The target was a thioesterase family protein from Mycolicibacterium.

Target sequence: MAEPVTFGPFEHQVGIEDTARVLGSGALEVLGTPRMLAWLEHATCHVMSTELEDTHTSLGVRVEVDHLRPSAVGSTVAITVRIESRSPKSVTFVVDAVSPDRPDKPLASGRITRAIVHTEDFLRRL

Starting minibinder sequence: EPLLGIPLQAPFESREAFDALMRARKARLERAAAEGRGRELLSFPSRWNPARKIGSATIVLRQ

Co-folded model of the target and the binder:
């Protein structure tokens, strides 16, 4: 059952290592979409650490995110997430990223679904 | 020693409603850790903003 709680902000400053040019996801020195997605997913993973027993973990299995605006090197990205729905096997998050300077103009928004697995059982099957 | 800080906030009708939710979350986290099912809760500071009717807190866990 979804709670009215928003988690965050989880803040990141864009470095050269985070750019599309360095990551290989584009030609420009702007925040690469793969890194934005990694930061969004990282936030959901942190929230799951407060929701799961140590015998269990979660894996990102679906990402439905629009990367709406570019972020320059040196800029700050503030991420918030909230649980939209939960079942015994999965949790779906609504995720958002904004610049703290312009919270009215989103940098990214969407949904991330994490599957819940028993850690030892999952690793045994690899 | 690595720490994990997870900030949260939410609107509530009253401070009492916010405090009750925070108390329930804290108890659940402490119980899970005591039973060997969760990470150690190192701190859980919270704050109420009466003008905005927003509660905020940070869950601080040992990684």
């Amino acid at each position: 059952m979804a709670e009215p709680v928003t988690f965050g902000p989880f803040e990141h400053q864009v470095g050269i290592e985070d750019t599309a040019r360095v990551l290989g996801s584009g030609a420009l020195e702007v925040l690469g979409t793969p890194r934005m997605l990694a930061w969004l997913e990282h936030a959901t993973c942190h929230v799951m650490s407060t929701e799961l027993e140590d015998t269990h973990t979660s894996l990102g299995v679906r990402v439905e995110v629009d990367h709406l605006r570019p972020s320059a090197v040196g800029s700050t990205v503030a991420i918030t997430v909230r649980i939209e729905s939960r079942s015994p096997k999965s949790v779906t998050f609504v995720v958002d990223a904004v610049s703290p300077d312009r919270p009215d103009k989103p940098l990214a928004s969407g949904r991330i679904t994490r599957a819940i697995v028993h850690t030892e059982d999952f690793l045994r099957r690899l | 020693e690595p720490l994990l800080g997870i900030p949260l906030q939410a609107p509530f009708e009253s401070r009492e409603a916010f405090d009750a939710l925070m108390r329930a979350r804290k108890a659940r986290l402490e119980r899970a850790a005591a039973e060997g099912r969760g990470r150690e809760l190192l701190s859980f500071p919270s704050r109420w903003n009466p003008a905005r009717k927003i509660g905020s807190a940070t869950i601080v866990l040992r990684q």

All structures and binding changes here came from a model's prediction of each variant's interface, and none was measured.

With the first step, L3->V/P11->E, predicted binding improved. Binder position 3 had no stable target contact before or after, and E11 gave up proline's faint touch on target P4. The contacts did not explain the gain, but both mutations were carried forward.

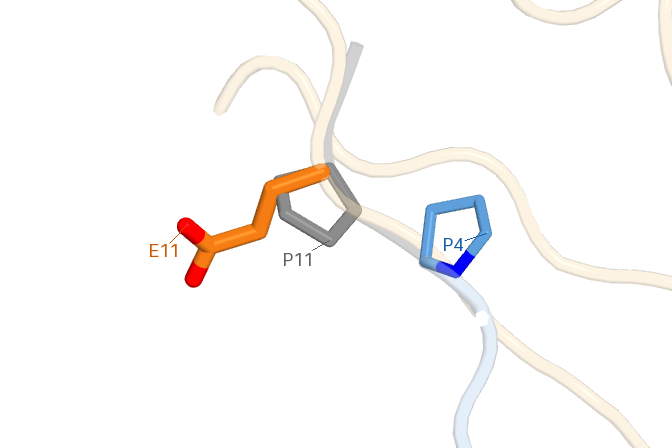
P11->E near target P4, with the old side chain in gray, the new one in orange and the target in blue. Here and below, any dashes link polar atoms that lie close in one sampled model; the text counts only contacts that most of the models share.

R25->Y/R28->N/R39->K/L61->R appeared to impair modelled binding severely, leaving no reliable pose. In the binder's helix, R25 had formed salt bridges with target E3 and E51, while R28 had paired with E51 and hydrogen-bonded to the T50 backbone. Losing both positive charges may have mattered, although the peripheral positions 39 and 61 changed too.

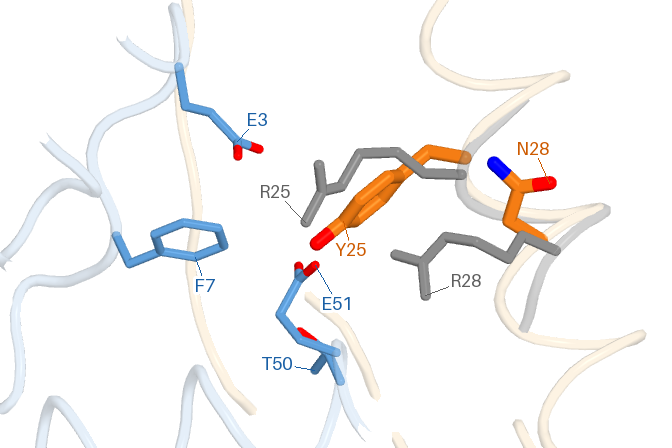
R25->Y/R28->N laid onto the earlier pose, with target E3, F7, T50 and E51.

Relative to the best design so far, P7->W/R39->L gave a far poorer predicted binder that could not be placed confidently. Binder P7 had made a backbone hydrogen bond with target G8 and rested against G8 and F10. Tryptophan may have been too bulky there, though the loss of binder R39, which grazed target S49 and D54, could have contributed.

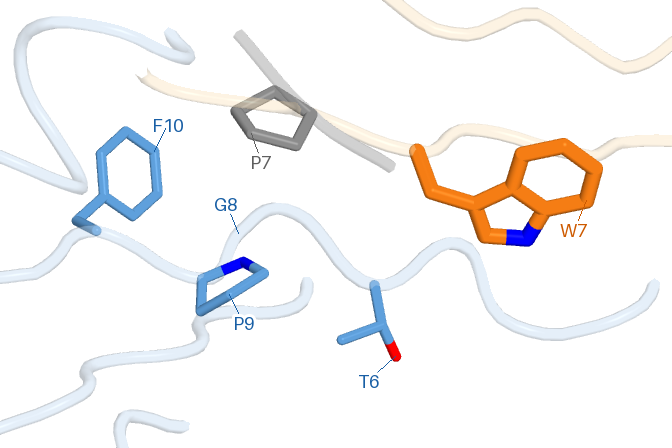
P7->W beside target G8, P9 and F10.

The binder with I6->P/R28->I was predicted to fall far short of the best design so far, and its pose was uncertain. Binder I6 had packed against target F7, H46 and T50. Proline lacks a backbone NH and may have distorted the binder's first strand, while isoleucine at 28 could not form a salt bridge with target E51.

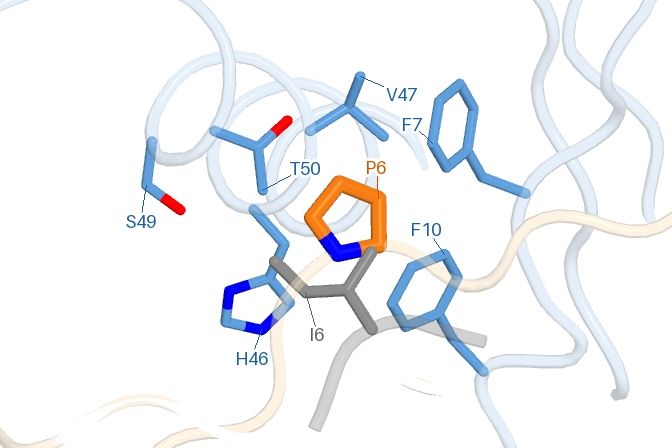
I6->P laid onto the earlier pose, with target F7, H46 and T50.

With I6->L/R37->H, computed binding weakened sharply and no dependable pose emerged. Leucine kept position 6 hydrophobic but lacked the beta branching that suits a strand. Histidine, shorter and mostly neutral, was unlikely to preserve binder R37's salt bridge with target E53. Either mutation could have been responsible.

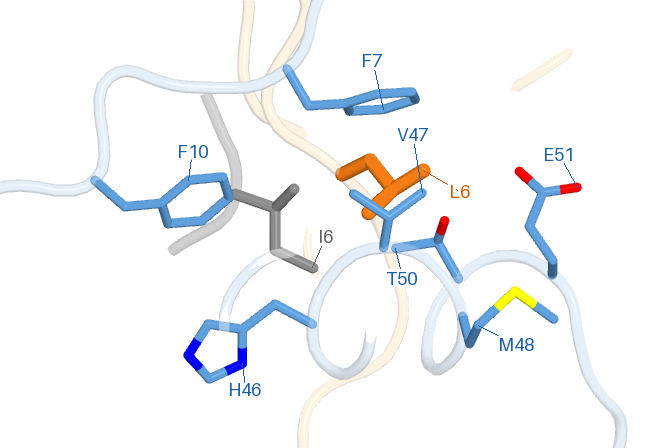
I6->L laid onto the earlier pose, with target F7, H46, V47 and T50.

L8->V/R25->M appeared to impair predicted binding greatly. Binder V8 still met target F7 and also reached V5, while M25 traded the salt bridges with target E3 and E51 for packing on V5. Elsewhere, binder L61 gained contact with target S49, and R37 lost its bridge to E53. The smaller side chain at 8 or the combined loss of charge pairs may have outweighed the new packing.

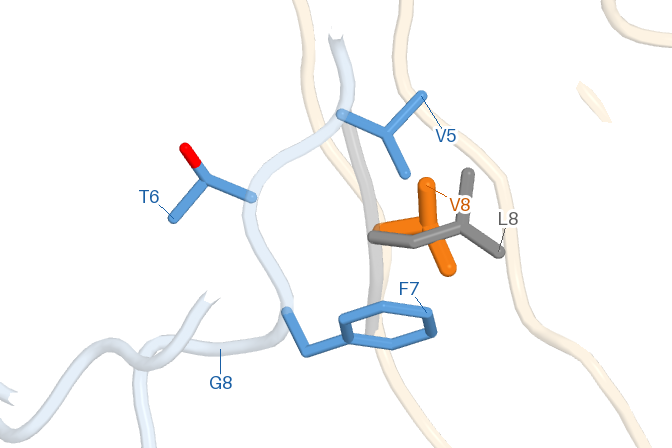
L8->V beside target V5 and F7.

Relative to the best design so far, F12->Q/A32->R/N49->D/Q63->R made a better predicted binder. Binder R32 hydrogen-bonded to the backbone of target E51, where alanine had made no stable contact. Q12 only brushed target P4, against which phenylalanine had packed, and binder positions 49 and 63 stayed out of the interface.

Elsewhere, binder L61 settled against target S49, and R28 approached the like charge of target R86. Binder R25 lost its salt bridge to E51, and R37 its backbone bond to D54. Arginine's reach from position 32 was a plausible source of the gain, but was not isolated. All four mutations were kept.

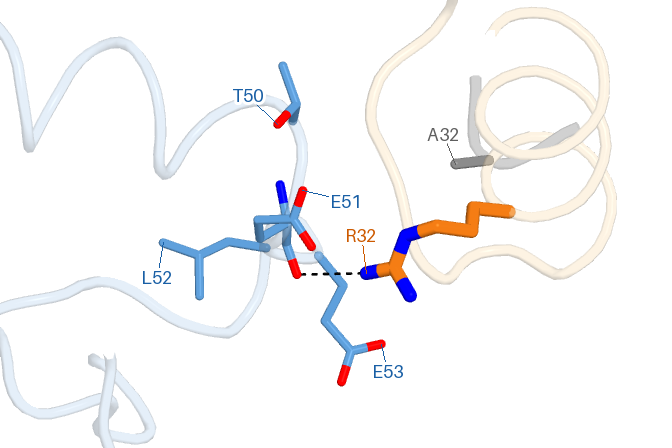
A32->R beside target T50, E51, L52 and E53.

The binder with L4->F/R32->I was predicted to underperform the new best design. Binder F4 lay against target H46 as leucine had, while I32 packed against target E53 but could not donate arginine's hydrogen bond. That loss may have mattered, even though binder R28 now bonded to the E51 backbone and R25 regained its bridge to E51.

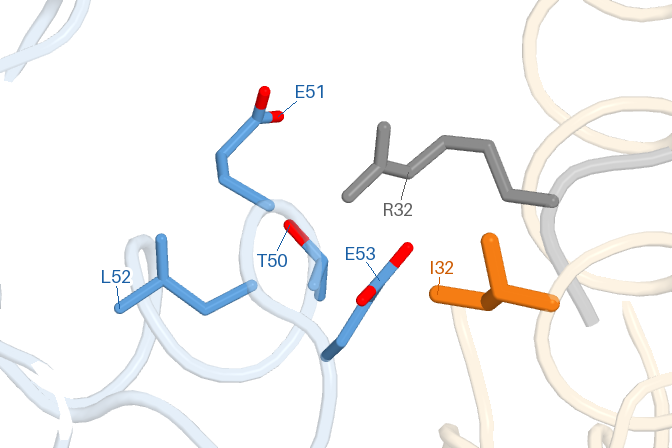
R32->I beside target E51 and E53.

With Q9->R/R37->L, modelled binding weakened. Binder position 9 kept its backbone hydrogen bond with target T6, and position 37 only skimmed the target loop around L52 and E53 in either form. These contacts left the decline unexplained.

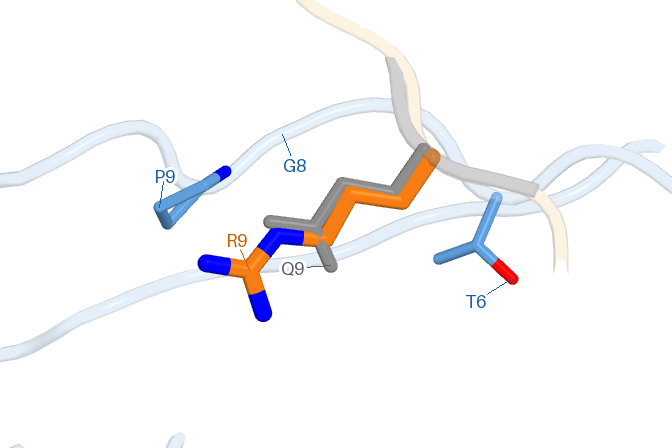
Q9->R beside target T6, G8 and P9.

I6->E/L8->I appeared to impair computed binding severely, with no trustworthy pose. Binder I6 had been sitting against target F7, H46 and V47, and L8 against V5 and F7. Burying a carboxylate in this largely nonpolar patch was probably costly, and the altered branching at 8 may have added to that cost.

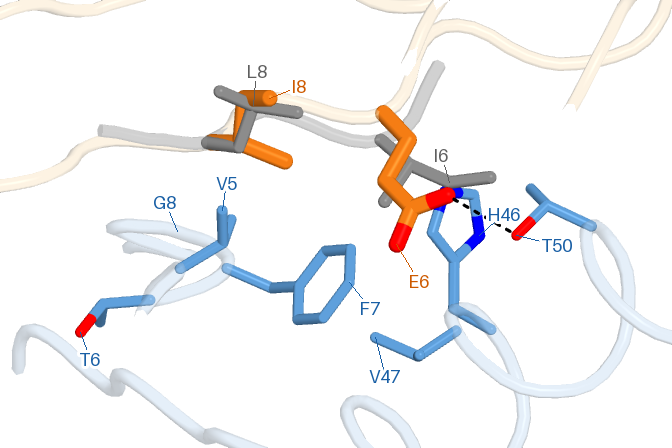
I6->E/L8->I with target V5, F7, H46 and V47.

Relative to the best design so far, L4->W/I6->L/A10->F/R32->F produced a much poorer predicted binder whose placement was uncertain. Large rings replaced binder L4, beside target H46, and A10, near target P4 and V5. The step also removed I6 and the hydrogen-bonding R32, so crowding could not be separated from lost interactions.

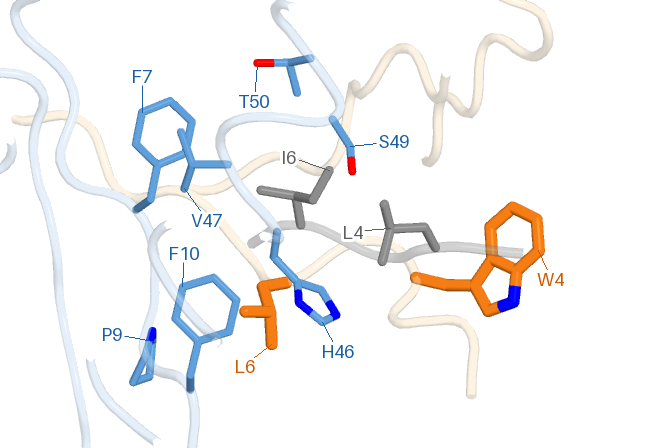
L4->W/I6->L laid onto the earlier pose, with target F7, F10, H46 and V47.

The binder with G5->S/G38->K fell far behind the best design so far in predicted binding and had no reliable pose. Binder G5 had lightly touched target H46, and G38 had grazed L52 and E53. Glycine allows close approaches and unusual backbone angles, which an added side chain may have prevented at either site.

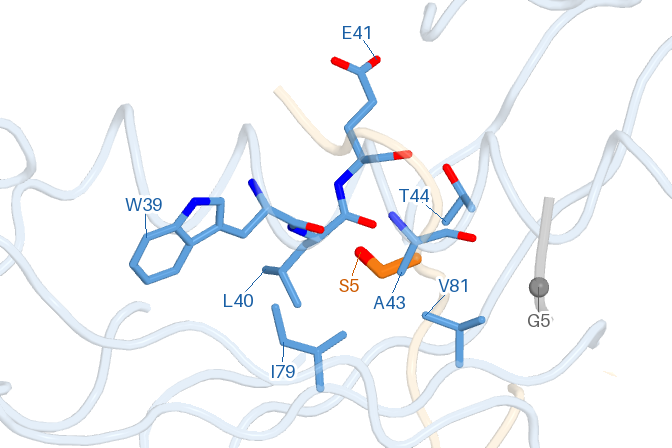
G5->S laid onto the earlier pose, with target residues including L40, A43 and T44.

With R25->M/I54->R, predicted binding improved, and both mutations were kept. Binder M25 exchanged a salt bridge with target E3 for nonpolar packing on V5. Binder R54 made no stable contact, while the G5 backbone gained a hydrogen bond to target H46.

R25->M had fared badly alongside L8->V. This time L8 was intact and R25 had already lost its bridge to target E51, so methionine may have had less to replace. A contribution from R54 could not be excluded.

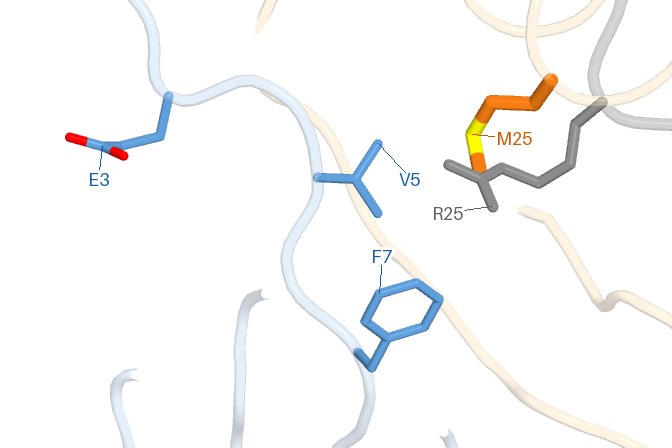
R25->M beside target E3, V5 and F7.

Q9->E/R32->H appeared to impair modelled binding greatly. Binder E9 retained the backbone bond with target T6, but H32 only brushed T50 and E51, losing arginine's hydrogen bond. Binder G5 also lost its bond to H46, and L61 its packing on T50. Shorter reach at 32 and extra negative charge near an acidic target surface were both possible causes.

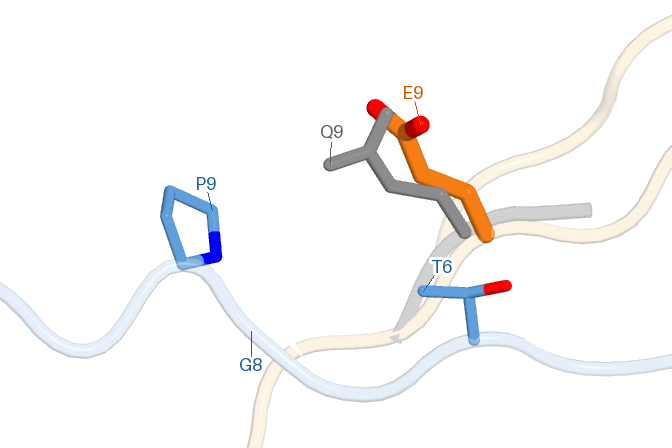
Q9->E beside target T6, G8 and P9.

Relative to the best design so far, P7->I/L8->Y/Q12->T/G38->Y made a far poorer predicted binder, with no convincing pose. Binder P7 and L8 had covered target V5, F7, G8 and F10, whereas Q12 and G38 made only glancing contacts. Larger side chains may have spoiled the strand's close fit, although losing the loop glycine was another possibility.

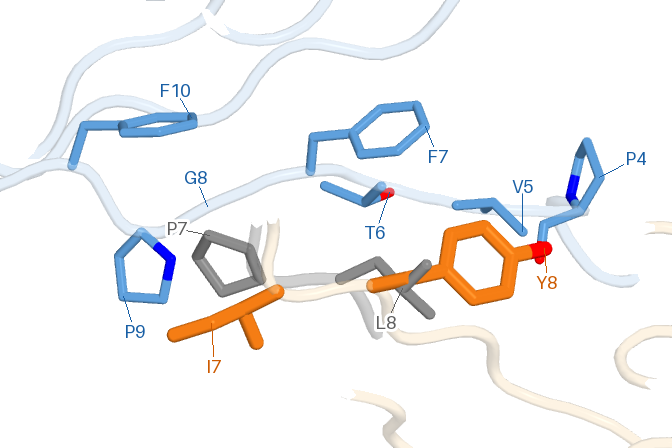
P7->I/L8->Y laid onto the earlier pose, with target V5, F7, G8 and F10.

The binder with P2->R/Q9->R/R32->A/R52->T was predicted to underperform the best design so far. Binder positions 2 and 52 had no lasting target contact, and R9 kept the backbone bond with target T6. Alanine at 32 lost the bond to target E51, and binder G5 lost its bond to H46, which together could account for the decline.

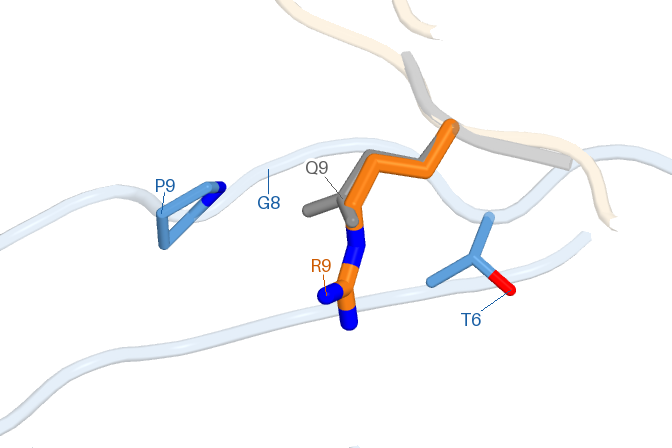
Q9->R with target T6, G8 and P9.

With L4->D/L8->W, computed binding weakened sharply and the pose became unreliable. Binder L4 had only grazed target S49, but L8 had fitted against V5 and F7. Tryptophan may have overfilled that site, and aspartate, a poor strand former, may have unsettled the binder.

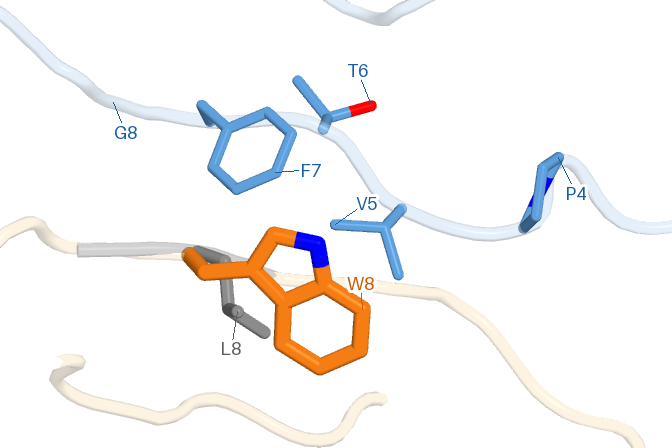
L8->W laid onto the earlier pose, with target V5 and F7.

The best design overall was the one reached with R25->M/I54->R. It carried L3->V/P11->E/F12->Q/R25->M/A32->R/N49->D/I54->R/Q63->R and was predicted to bind far better than the start, with a confidently modelled interface.

Final sequence: EPVLGIPLQAEQESREAFDALMRAMKARLERRAAEGRGRELLSFPSRWDPARKRGSATIVLRR

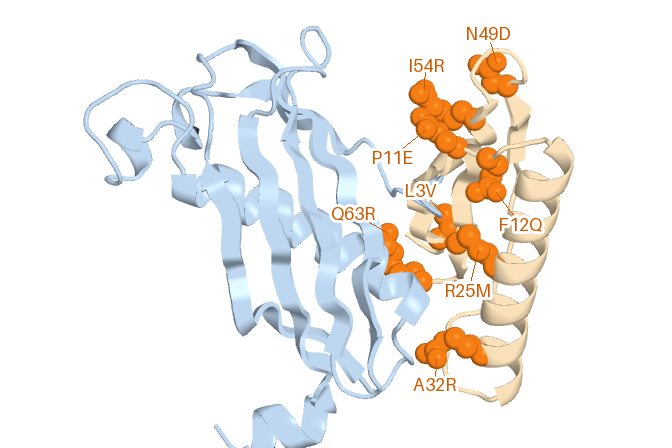
The final complex, with the target in pale blue, the binder in pale orange and side chains that differ from the start as orange spheres.

The predictions favored a binder strand whose backbone hydrogen-bonded to target H46, G8 and T6 from positions 5, 7 and 9. Its preferred residues were small or medium and nonpolar: G5, I6 against target F7 and H46, P7 against G8 and F10, L8 against V5 and F7, and A10 against V5. Binder L21 and M25 added hydrophobic cover over target V5, as L29, I59 and L61 did over T50. Long, positive side chains suited the acidic stretch that followed, with binder R28 pairing with target E51, R32 bonding to its backbone and R39 pairing with D54.

The predictions disfavored variants that put bulky rings or acidic residues in the contacting part of the strand, swapped I6 or L8 even for similar residues, replaced the glycines at 5 and 38, or removed R28 or R32. Because every step combined mutations, each preference for a single position remained an inference.